# Tuning a minibinder against DNA polymerase III subunit delta

Target, DNA polymerase III subunit delta from the Parcubacteria group (possibly one domain): MDDSRAVDIRGMVDAYEKSGMLHHAYLIEGDYENISPLLFDFFETKLLFPTHDNPDIWIDSFEQFGVDNGRVLKDFQSRKAIMHNRRIFVIHARFITEEAQNSLLKMFEEPADQTYFFLIMPSAEVLLPTLRSRLQVVTRVLSAPSEWSMELARKFVREDTVSRLRSIEKIVAEKDKDKAISFLGALECVVSRQVDGVGILSLEMRRALEDIQKYRGYMNGRAPSVKAILEHGALTMPRVG

Starting minibinder, 65 residues: GEYSISAEAMARNKYFVDLLLEVALLDEEASYIEDGRFRFRRRFFELLSGEDAERFKEFIRRANQ

Backbone model:
């Protein structure tokens, strides 16, 4: 199993370096905490565009992006750049309401000159096809897992059920959705690499991946049970080693 | 809870682990973990079909023998 399942923004960066051109709107699928440092570094080092003290960048995070947020964004989008030759909007949203998605369609269809959007979401699957078709999709999988989540996942797959329940206890108790999402991404990475000497993933590990993909779906829903999802994983994940 | 099962015993039968998830997605407070054991409130069994509830109770009884 190869490492390409942990996707970063390199494809977008490479395309820009080759052509010198940005698409007007990007969809970056993954964890904001892992993606945003890469994206801001790209802005500063490749676009020479400051990410702080800059009136021409708009950065905001939403659990739910609604129609009122869309109206505010449309108003800001119509304004001219103040200090630089372009304006950049970075929108982090876990969920965008159907009404808000419909209201954004025209803005992404007919963007203002030198105006660029970067929408960061855990999953593109929740977007209406009409909105998604206006966005250049950078990734369909989680961004590269963080070191802490990889360390936890590697330990988790090797330990027994009781130890697994102990290892996830804090995430469950705090109902920490972001850490749970990061852990599930790392777990997928670890399990997908459990191939035999010929490079074939066992049926048991393939079924585990299917379960992890279901967990990701549940976790990206409106009100997921972090407890139910992670406890099921602790009880059912095959043991490695 | 009157019904409880060790986490290790719970893990041995995926059919019942899947039922645990199904119920928890409806009401996560219907069961809980205490001292390495899953404990089940009355409503846990109320959220299952009558057949599944009886099978789950029998699974717990046999695991605790």
């Amino acid at each position: 199993m190869d490492d390409s399942r942990a996707v970063d923004i390199r494809g977008m960066v490479d395309a820009y370096e080759k052509s010198g051109m940005l698409h007007h709107a990007y969809l970056i699928e993954g964890d904001y905490e892992n993606i945003s440092p890469l994206l801001f570094d790209f802005f500063e080092t490749k676009l020479l565009f400051p990410t702080h003290d800059n009136p021409d960048i708009w950065i905001d995070s939403f659990e739910q992006f609604g129609v009122d947020n869309g109206r505010v964004l449309k108003d800001f989008q119509s304004r001219k750049a103040i200090m630089h030759n372009r304006r950049i909007f970075v929108i982090h949203a876990r969920f965008i309401t159907e009404e808000a998605q419909n209201s954004l369609l025209k803005m992404f269809e007919e963007p203002a000159d030198q105006t660029y959007f970067f929408l960061i979401m855990p999953s593109a699957e929740v977007l209406l096809p009409t909105l998604r078709s206006r966005l250049q999709v950078v990734t369909r999988v989680l961004s590269a897992p963080s070191e802490w989540s990889m360390e936890l996942a590697r330990k988790f797959v090797r330990e027994d059920t009781v130890s697994r329940l102990r290892s996830i206890e804090k995430i469950v108790a705090e109902k920490d959705k972001d850490k749970a999402i990061s852990f599930l991404g790392a777990l997928e990475c670890v399990v997908s690499r459990q191939v035999d000497g010929v490079g074939i993933l066992s049926l048991e590990m393939r079924r585990a991946l299917e379960d992890i993909q279901k967990y990701r779906g549940y976790m990206n829903g409106r009100a997921p049970s972090v407890k139910a999802i992670l406890e099921h994983g602790a009880l059912t994940m095959p043991r490695v080693g | 809870g009157e019904y409880s099962i060790s986490a290790e015993a719970m893990a041995r039968n995926k059919y019942f682990v899947d039922l645990l998830l199904e119920v928890a997605l409806l009401d996560e407070e219907a069961s809980y973990i205490e001292d390495g054991r899953f404990r089940f409130r009355r409503r846990f069994f109320e959220l299952l079909s009558g057949e599944d509830a009886e099978r789950f109770k029998e699974f717990i009884r046999r695991a605790n023998q």

The site is mostly helical. Binder helices 1 and 2 lie against target L235, with helix 2 also reaching A228, H232 and T236. Two binder strands cover target L165, and a binder loop meets target K175, S225 and K227.

All structures and outcomes here are computed rather than measured, so every verdict on binding comes from a prediction of the interface. Each design makes its changes to the parent, the best binder so far, and is compared with it.

## 1. K14R and D52N

What happens with K14R in helix 2 and D52N in helix 4?

Result: Predicted affinity increases, and this design becomes the parent. Binder K14 rests against target T236, while R14 keeps that contact and adds a salt bridge to target D211. Position 52 makes no lasting target contact in either form. Arginine's long, positively charged side chain is the likelier cause, though the two changes are not tested separately.

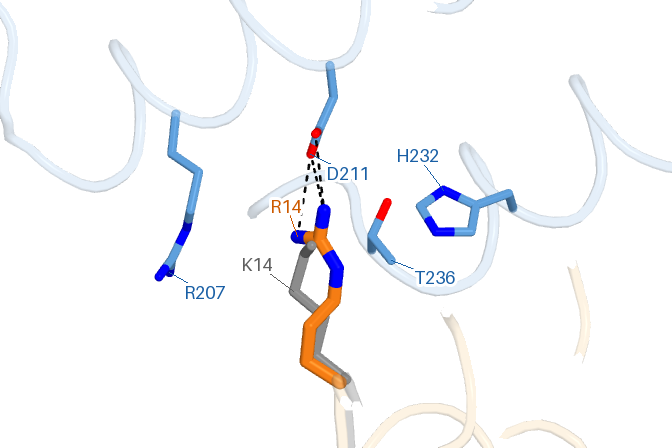
K14R near target R207, D211, H232 and T236, with the old side chain gray, the new one orange and the target's residues blue. Dashes in these pictures mark polar contacts in a single prediction; a bond that most other predictions lack is treated as absent in the text.

## 2. F38V

How does the binder respond to F38V in strand 3?

Result: Predicted affinity stays about the same, and the parent stands. Binder F38 lies against target L165 and L235, whereas the smaller valine makes no sustained contact. The ring's packing therefore seems dispensable in this design.

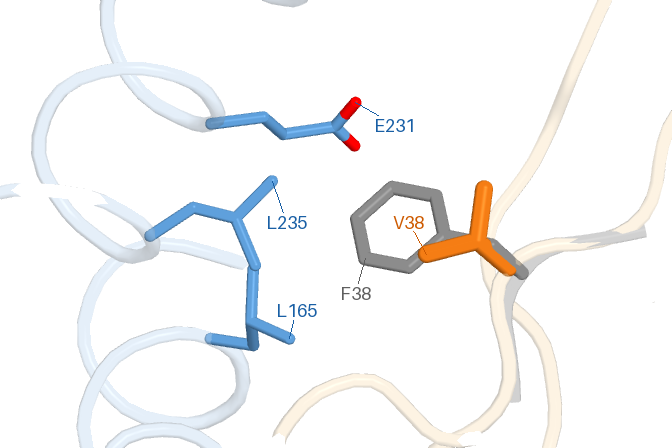
F38V beside target L165, E231 and L235.

## 3. E28L

What does E28L do in the loop after helix 2?

Result: Predicted affinity decreases sharply, so the change is dropped. Binder E28 forms a salt bridge with target K175, a hydrogen bond to S225 and a backbone hydrogen bond to K227. Leucine loses all three and simply leans on K227. A nonpolar side chain appears poorly suited to this polar, positively charged patch.

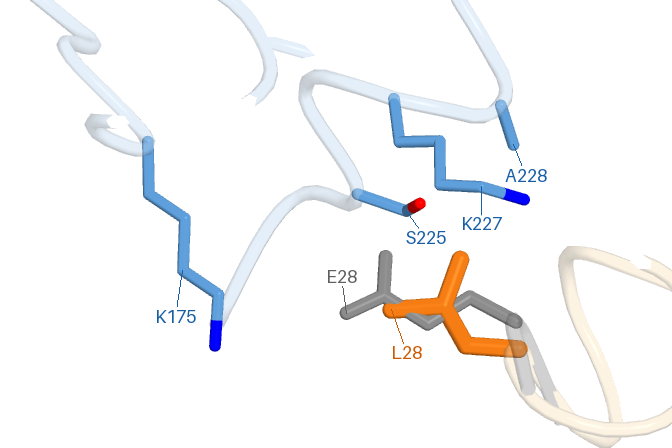
E28L among target K175, S225, K227 and A228.

## 4. E28Q

How does E28Q fare at the same loop position?

Result: Predicted affinity decreases, though less than with leucine, and E28 stays. Glutamine preserves the hydrogen bonds to target S225 and K227 but loses the salt bridge to K175. Since it has nearly the shape of glutamate, the comparison suggests that negative charge helps near these two lysines.

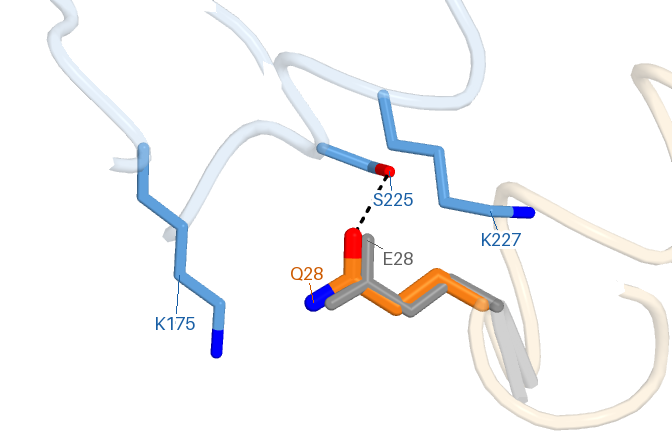
E28Q with target K175, S225 and K227.

## 5. L21T and E28Y

What follows from pairing L21T in helix 2 with E28Y in the loop?

Result: There is a large decrease in predicted affinity, and neither change is kept. Binder T21 still touches target A228 and H232, but is smaller and more polar than leucine. Y28 lies against target K175 and K227, hydrogen-bonding to K175 and keeping the backbone bond to K227, yet it loses the salt bridge and the S225 bond. Losing the acid again probably contributes, although threonine may share the cost.

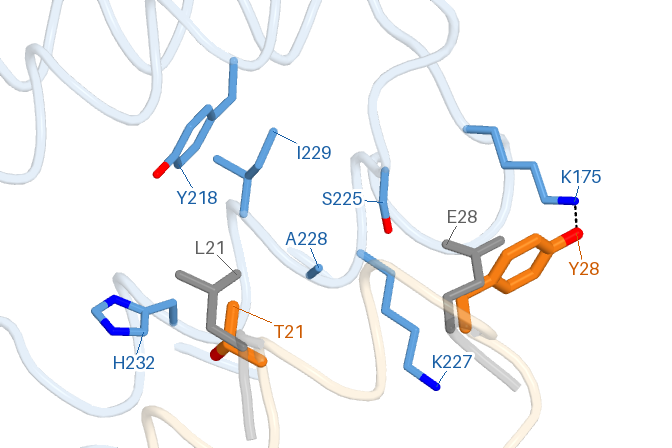
L21T and E28Y with target K175, S225, K227, A228 and H232.

## 6. L20F and E28D

What is the effect of L20F in helix 2 together with E28D?

Result: Predicted affinity increases, making this the new parent. Binder L20 only grazes target L235, while the larger F20 packs against it. D28 gives up the K175 salt bridge but keeps both hydrogen bonds and sits against target S225 and K227. Binder L25 also gains contact with target Y218.

Neither change can take sole credit. That particular salt bridge is evidently not required, and a shorter acid may still benefit from the positive charge nearby.

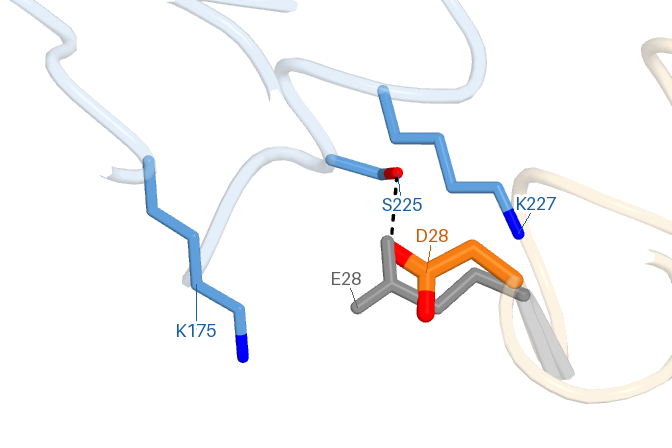
E28D next to target K175, S225 and K227.

## 7. V17Y and G36Y

How do V17Y in helix 2 and G36Y in the loop between strands 2 and 3 affect the design?

Result: Predicted affinity decreases steeply, and both are discarded. The variant has no reliably modelled binding position, so its contacts cannot be read. In the parent, V17 nestles against target H232, L235 and T236, and G36 just brushes target V162. A tyrosine could crowd the first spot, or replacing glycine could strain the loop.

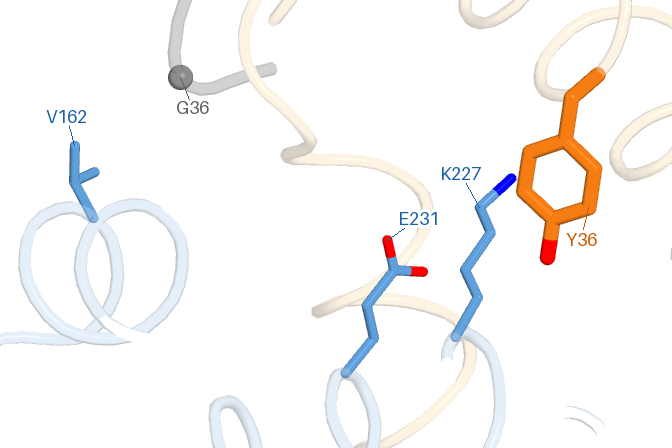
G36Y laid onto the parent's pose, near target V162, K227 and E231.

## 8. A11M and F20L

What happens when A11M in helix 1 accompanies F20L?

Result: A large decrease in predicted affinity leaves the parent in place. Binder M11 keeps alanine's contact with target L235 and reaches T161, while L20 again makes only glancing contact with L235. Binder E8 is also no longer near the like-charged target D160, which should help if anything. Weaker packing at position 20 or excess bulk at 11 may outweigh those gains.

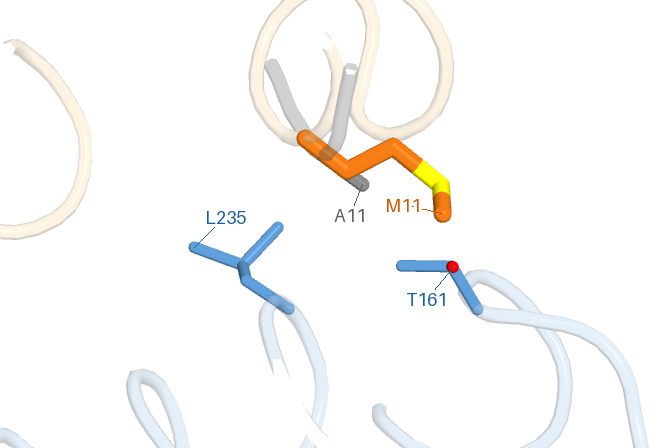
A11M beside target T161 and L235.

## 9. A11I and L25F

What comes of A11I in helix 1 with L25F in helix 2?

Result: Predicted affinity decreases greatly, and neither change carries forward. In the parent, A11 meets target L235 and L25 meets target Y218, but the variant's placement is too uncertain to assign contacts. Both designs that enlarge position 11 fare badly, which suggests limited room there, though each carries a second change.

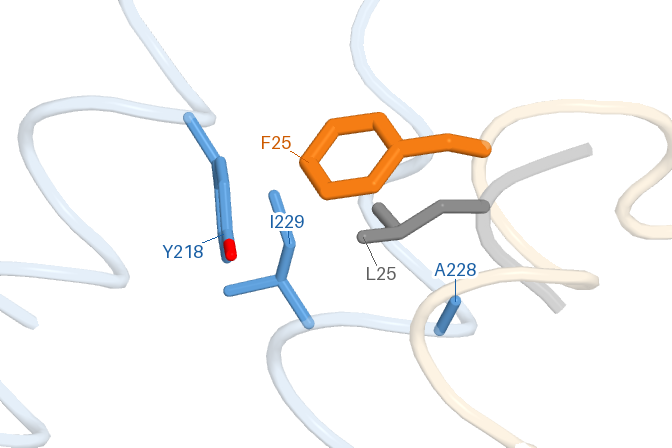
L25F near target Y218, A228 and I229.

## 10. L21I and I33V

How does the design fare with L21I in helix 2 and I33V in strand 2?

Result: Predicted affinity decreases, so the parent is retained. Binder I21 keeps target H232 but loses A228, and V33 keeps target L165 but loses E231. Isoleucine branches closer to the backbone than leucine, and valine is a carbon smaller than isoleucine, so either could loosen the fit.

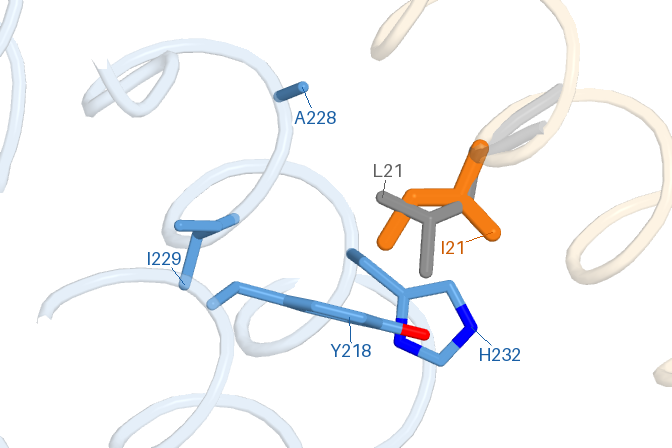
L21I among target Y218, A228, I229 and H232.

## 11. A24G

What does A24G do in helix 2?

Result: Predicted affinity increases, and G24 joins the parent. Binder A24 presses against target A228, whereas glycine only skims A228 and S225. Binder I33 also loses contact with target E231. These lost contacts do not explain the gain, though removing the methyl group might let the helix settle more comfortably.

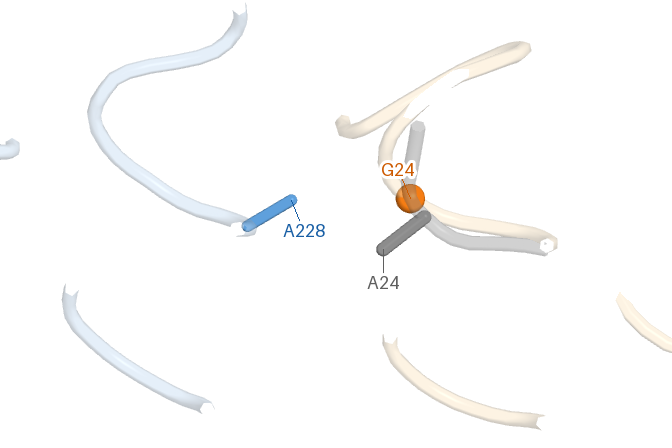
A24G opposite target A228.

## 12. F38W

What is the outcome of F38W in strand 3?

Result: Predicted affinity decreases, and F38 stays. Tryptophan keeps the contacts with target L165 and L235 and adds both packing and a hydrogen bond with E231, while binder A7 gains target T161. The contacts do not account for the decline. Given the earlier valine result, extra bulk seems to bring no benefit here.

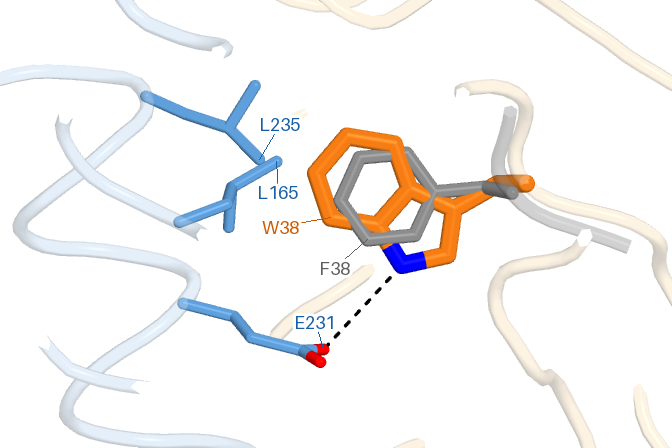
F38W with target L165, E231 and L235.

## 13. R14K and V17A

What happens with R14K and V17A, both in helix 2?

Result: Predicted affinity is essentially unchanged, and the parent remains. This time binder K14 makes the salt bridge to target D211 as well as touching T236. A17 keeps target L235 but loses H232 and T236, while binder A11 gains target T161. Lysine can apparently stand in when it reaches D211, and a smaller residue at 17 seems tolerated.

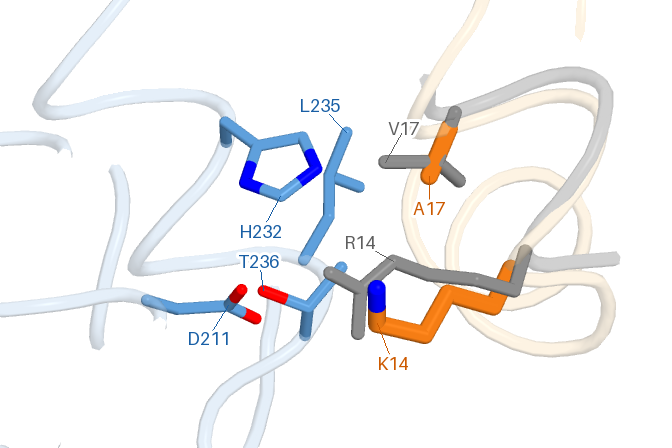
R14K and V17A facing target D211, H232, L235 and T236.

## 14. V17S and L21F

How does V17S combine with L21F along helix 2?

Result: There is little difference in predicted affinity, so neither is adopted. Binder S17 loses target H232 and T236, retaining L235. F21 extends leucine's contacts with target A228 and H232 to Y215, Y218 and I229, and binder A11 again gains target T161. The ring's wider reach may offset the loss at 17, or both changes may be nearly neutral.

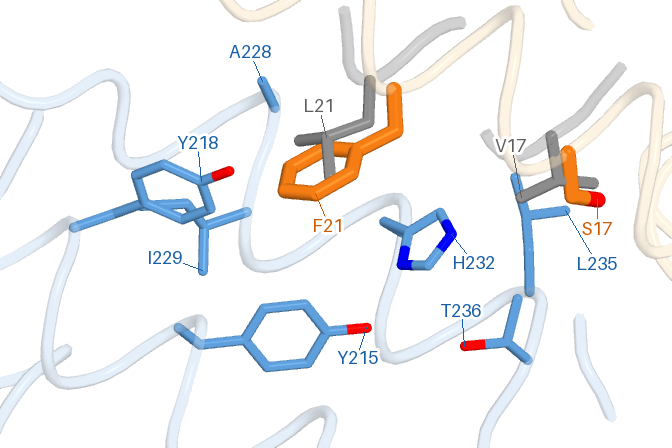
V17S and L21F with target Y215, Y218, A228, I229, H232 and L235.

## 15. R14L and D28E

What results from R14L in helix 2 and D28E in the loop?

Result: Predicted affinity decreases, and the parent keeps R14 and D28. Binder L14 still touches target T236 but has no charge to pair with D211. E28 restores the salt bridge to target K175 while holding the S225 and K227 contacts. Since the loop loses no contacts, the missing D211 bridge is the more plausible cause.

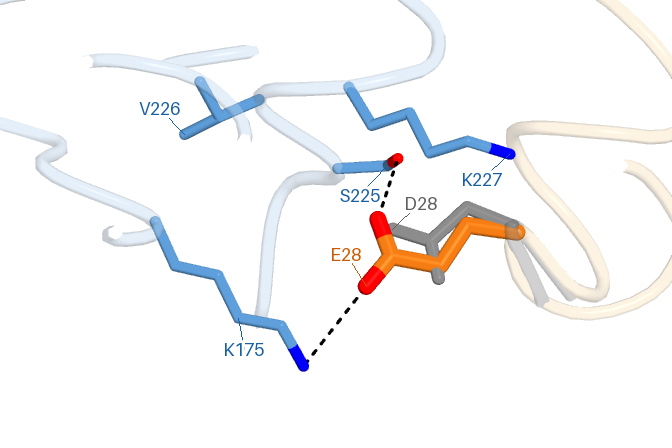
D28E near target K175, S225, V226 and K227.

## 16. R14K and L21I

What happens when R14K is paired with L21I?

Result: Predicted affinity decreases markedly, and both changes are set aside. Here binder K14 misses target D211 and hardly reaches T236, while I21 retains target A228 and H232. Lysine thus seems a less dependable partner for D211 than arginine. Isoleucine may also contribute, since every design with threonine or isoleucine at 21, both branched near the backbone, falls below its parent.

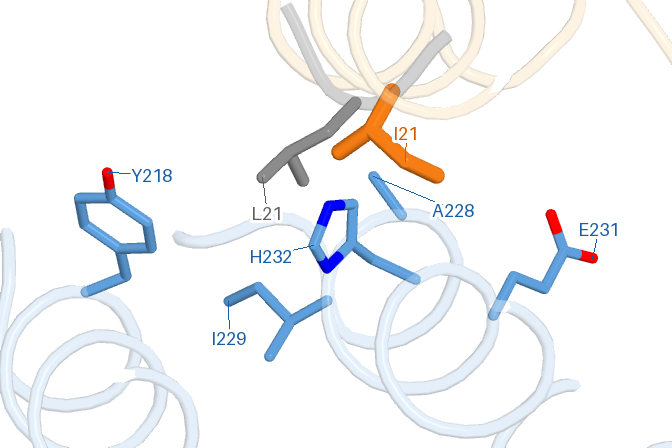
L21I beside target Y218, A228, I229, E231 and H232.

## 17. A7T and R14H

What is the effect of A7T in helix 1 with R14H in helix 2?

Result: Predicted affinity decreases, and the parent is unchanged. Binder A7 lightly touches target T161, V162, L165 and L235, while T7 packs against L165, and binder E8 gains target V162. H14 keeps target T236 but loses the D211 salt bridge. Histidine is shorter than arginine and mostly uncharged, a likely handicap, though threonine's share is unknown.

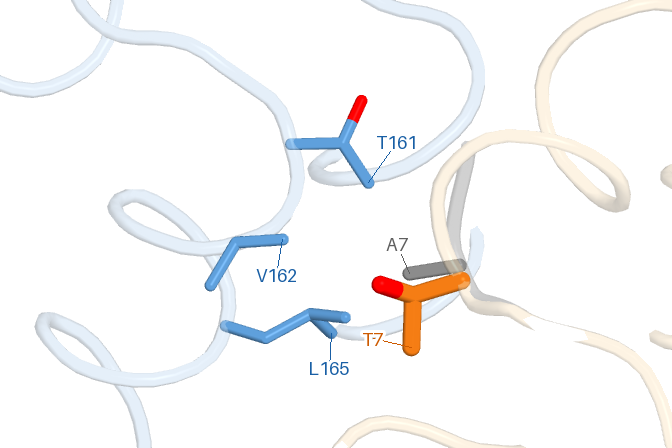
A7T near target T161, V162 and L165.

## What this target wants from a binder

The best design overall is design 11, which carries K14R, L20F, A24G, E28D and D52N. Its modelled interface is confident, and its predicted affinity is far above that of the start.

Final sequence: GEYSISAEAMARNRYFVDLFLEVGLLDDEASYIEDGRFRFRRRFFELLSGENAERFKEFIRRANQ

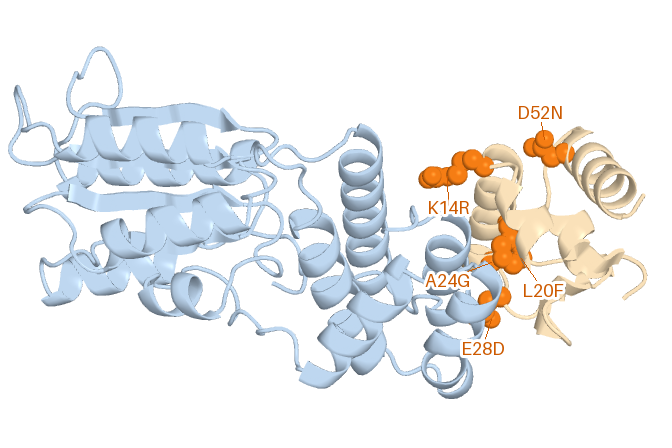
The whole final complex, with the target pale blue, the binder pale orange and the side chains that differ from the start as orange spheres.

The predictions favor a nonpolar binder face with a charged residue toward each end. Binder M10, A11, V17, F20 and F38 surround target L235, while I33 and F38 cover target L165. Binder L21 meets target A228 and H232, L25 meets Y218, and D18 hydrogen-bonds to H232.

At binder position 14, they favor a long, positive side chain that reaches target D211, most consistently arginine. At 28 they favor an acid, with aspartate in the best design, hydrogen-bonded to target S225 and joining binder S31 in backbone bonds to K227. Glycine is preferred over alanine at 24. Phenylalanine at 20 and leucine or phenylalanine at 21 look suitable, while 17 and 38 appear to tolerate smaller residues.

The clearest things to avoid are an uncharged residue at 28 and tryptophan at 38. Paired changes also count, less certainly, against leucine or histidine at 14, threonine or isoleucine at 21, and added bulk at 11, 17, 25 or 36. Across these designs, more contacts do not reliably mean higher predicted affinity.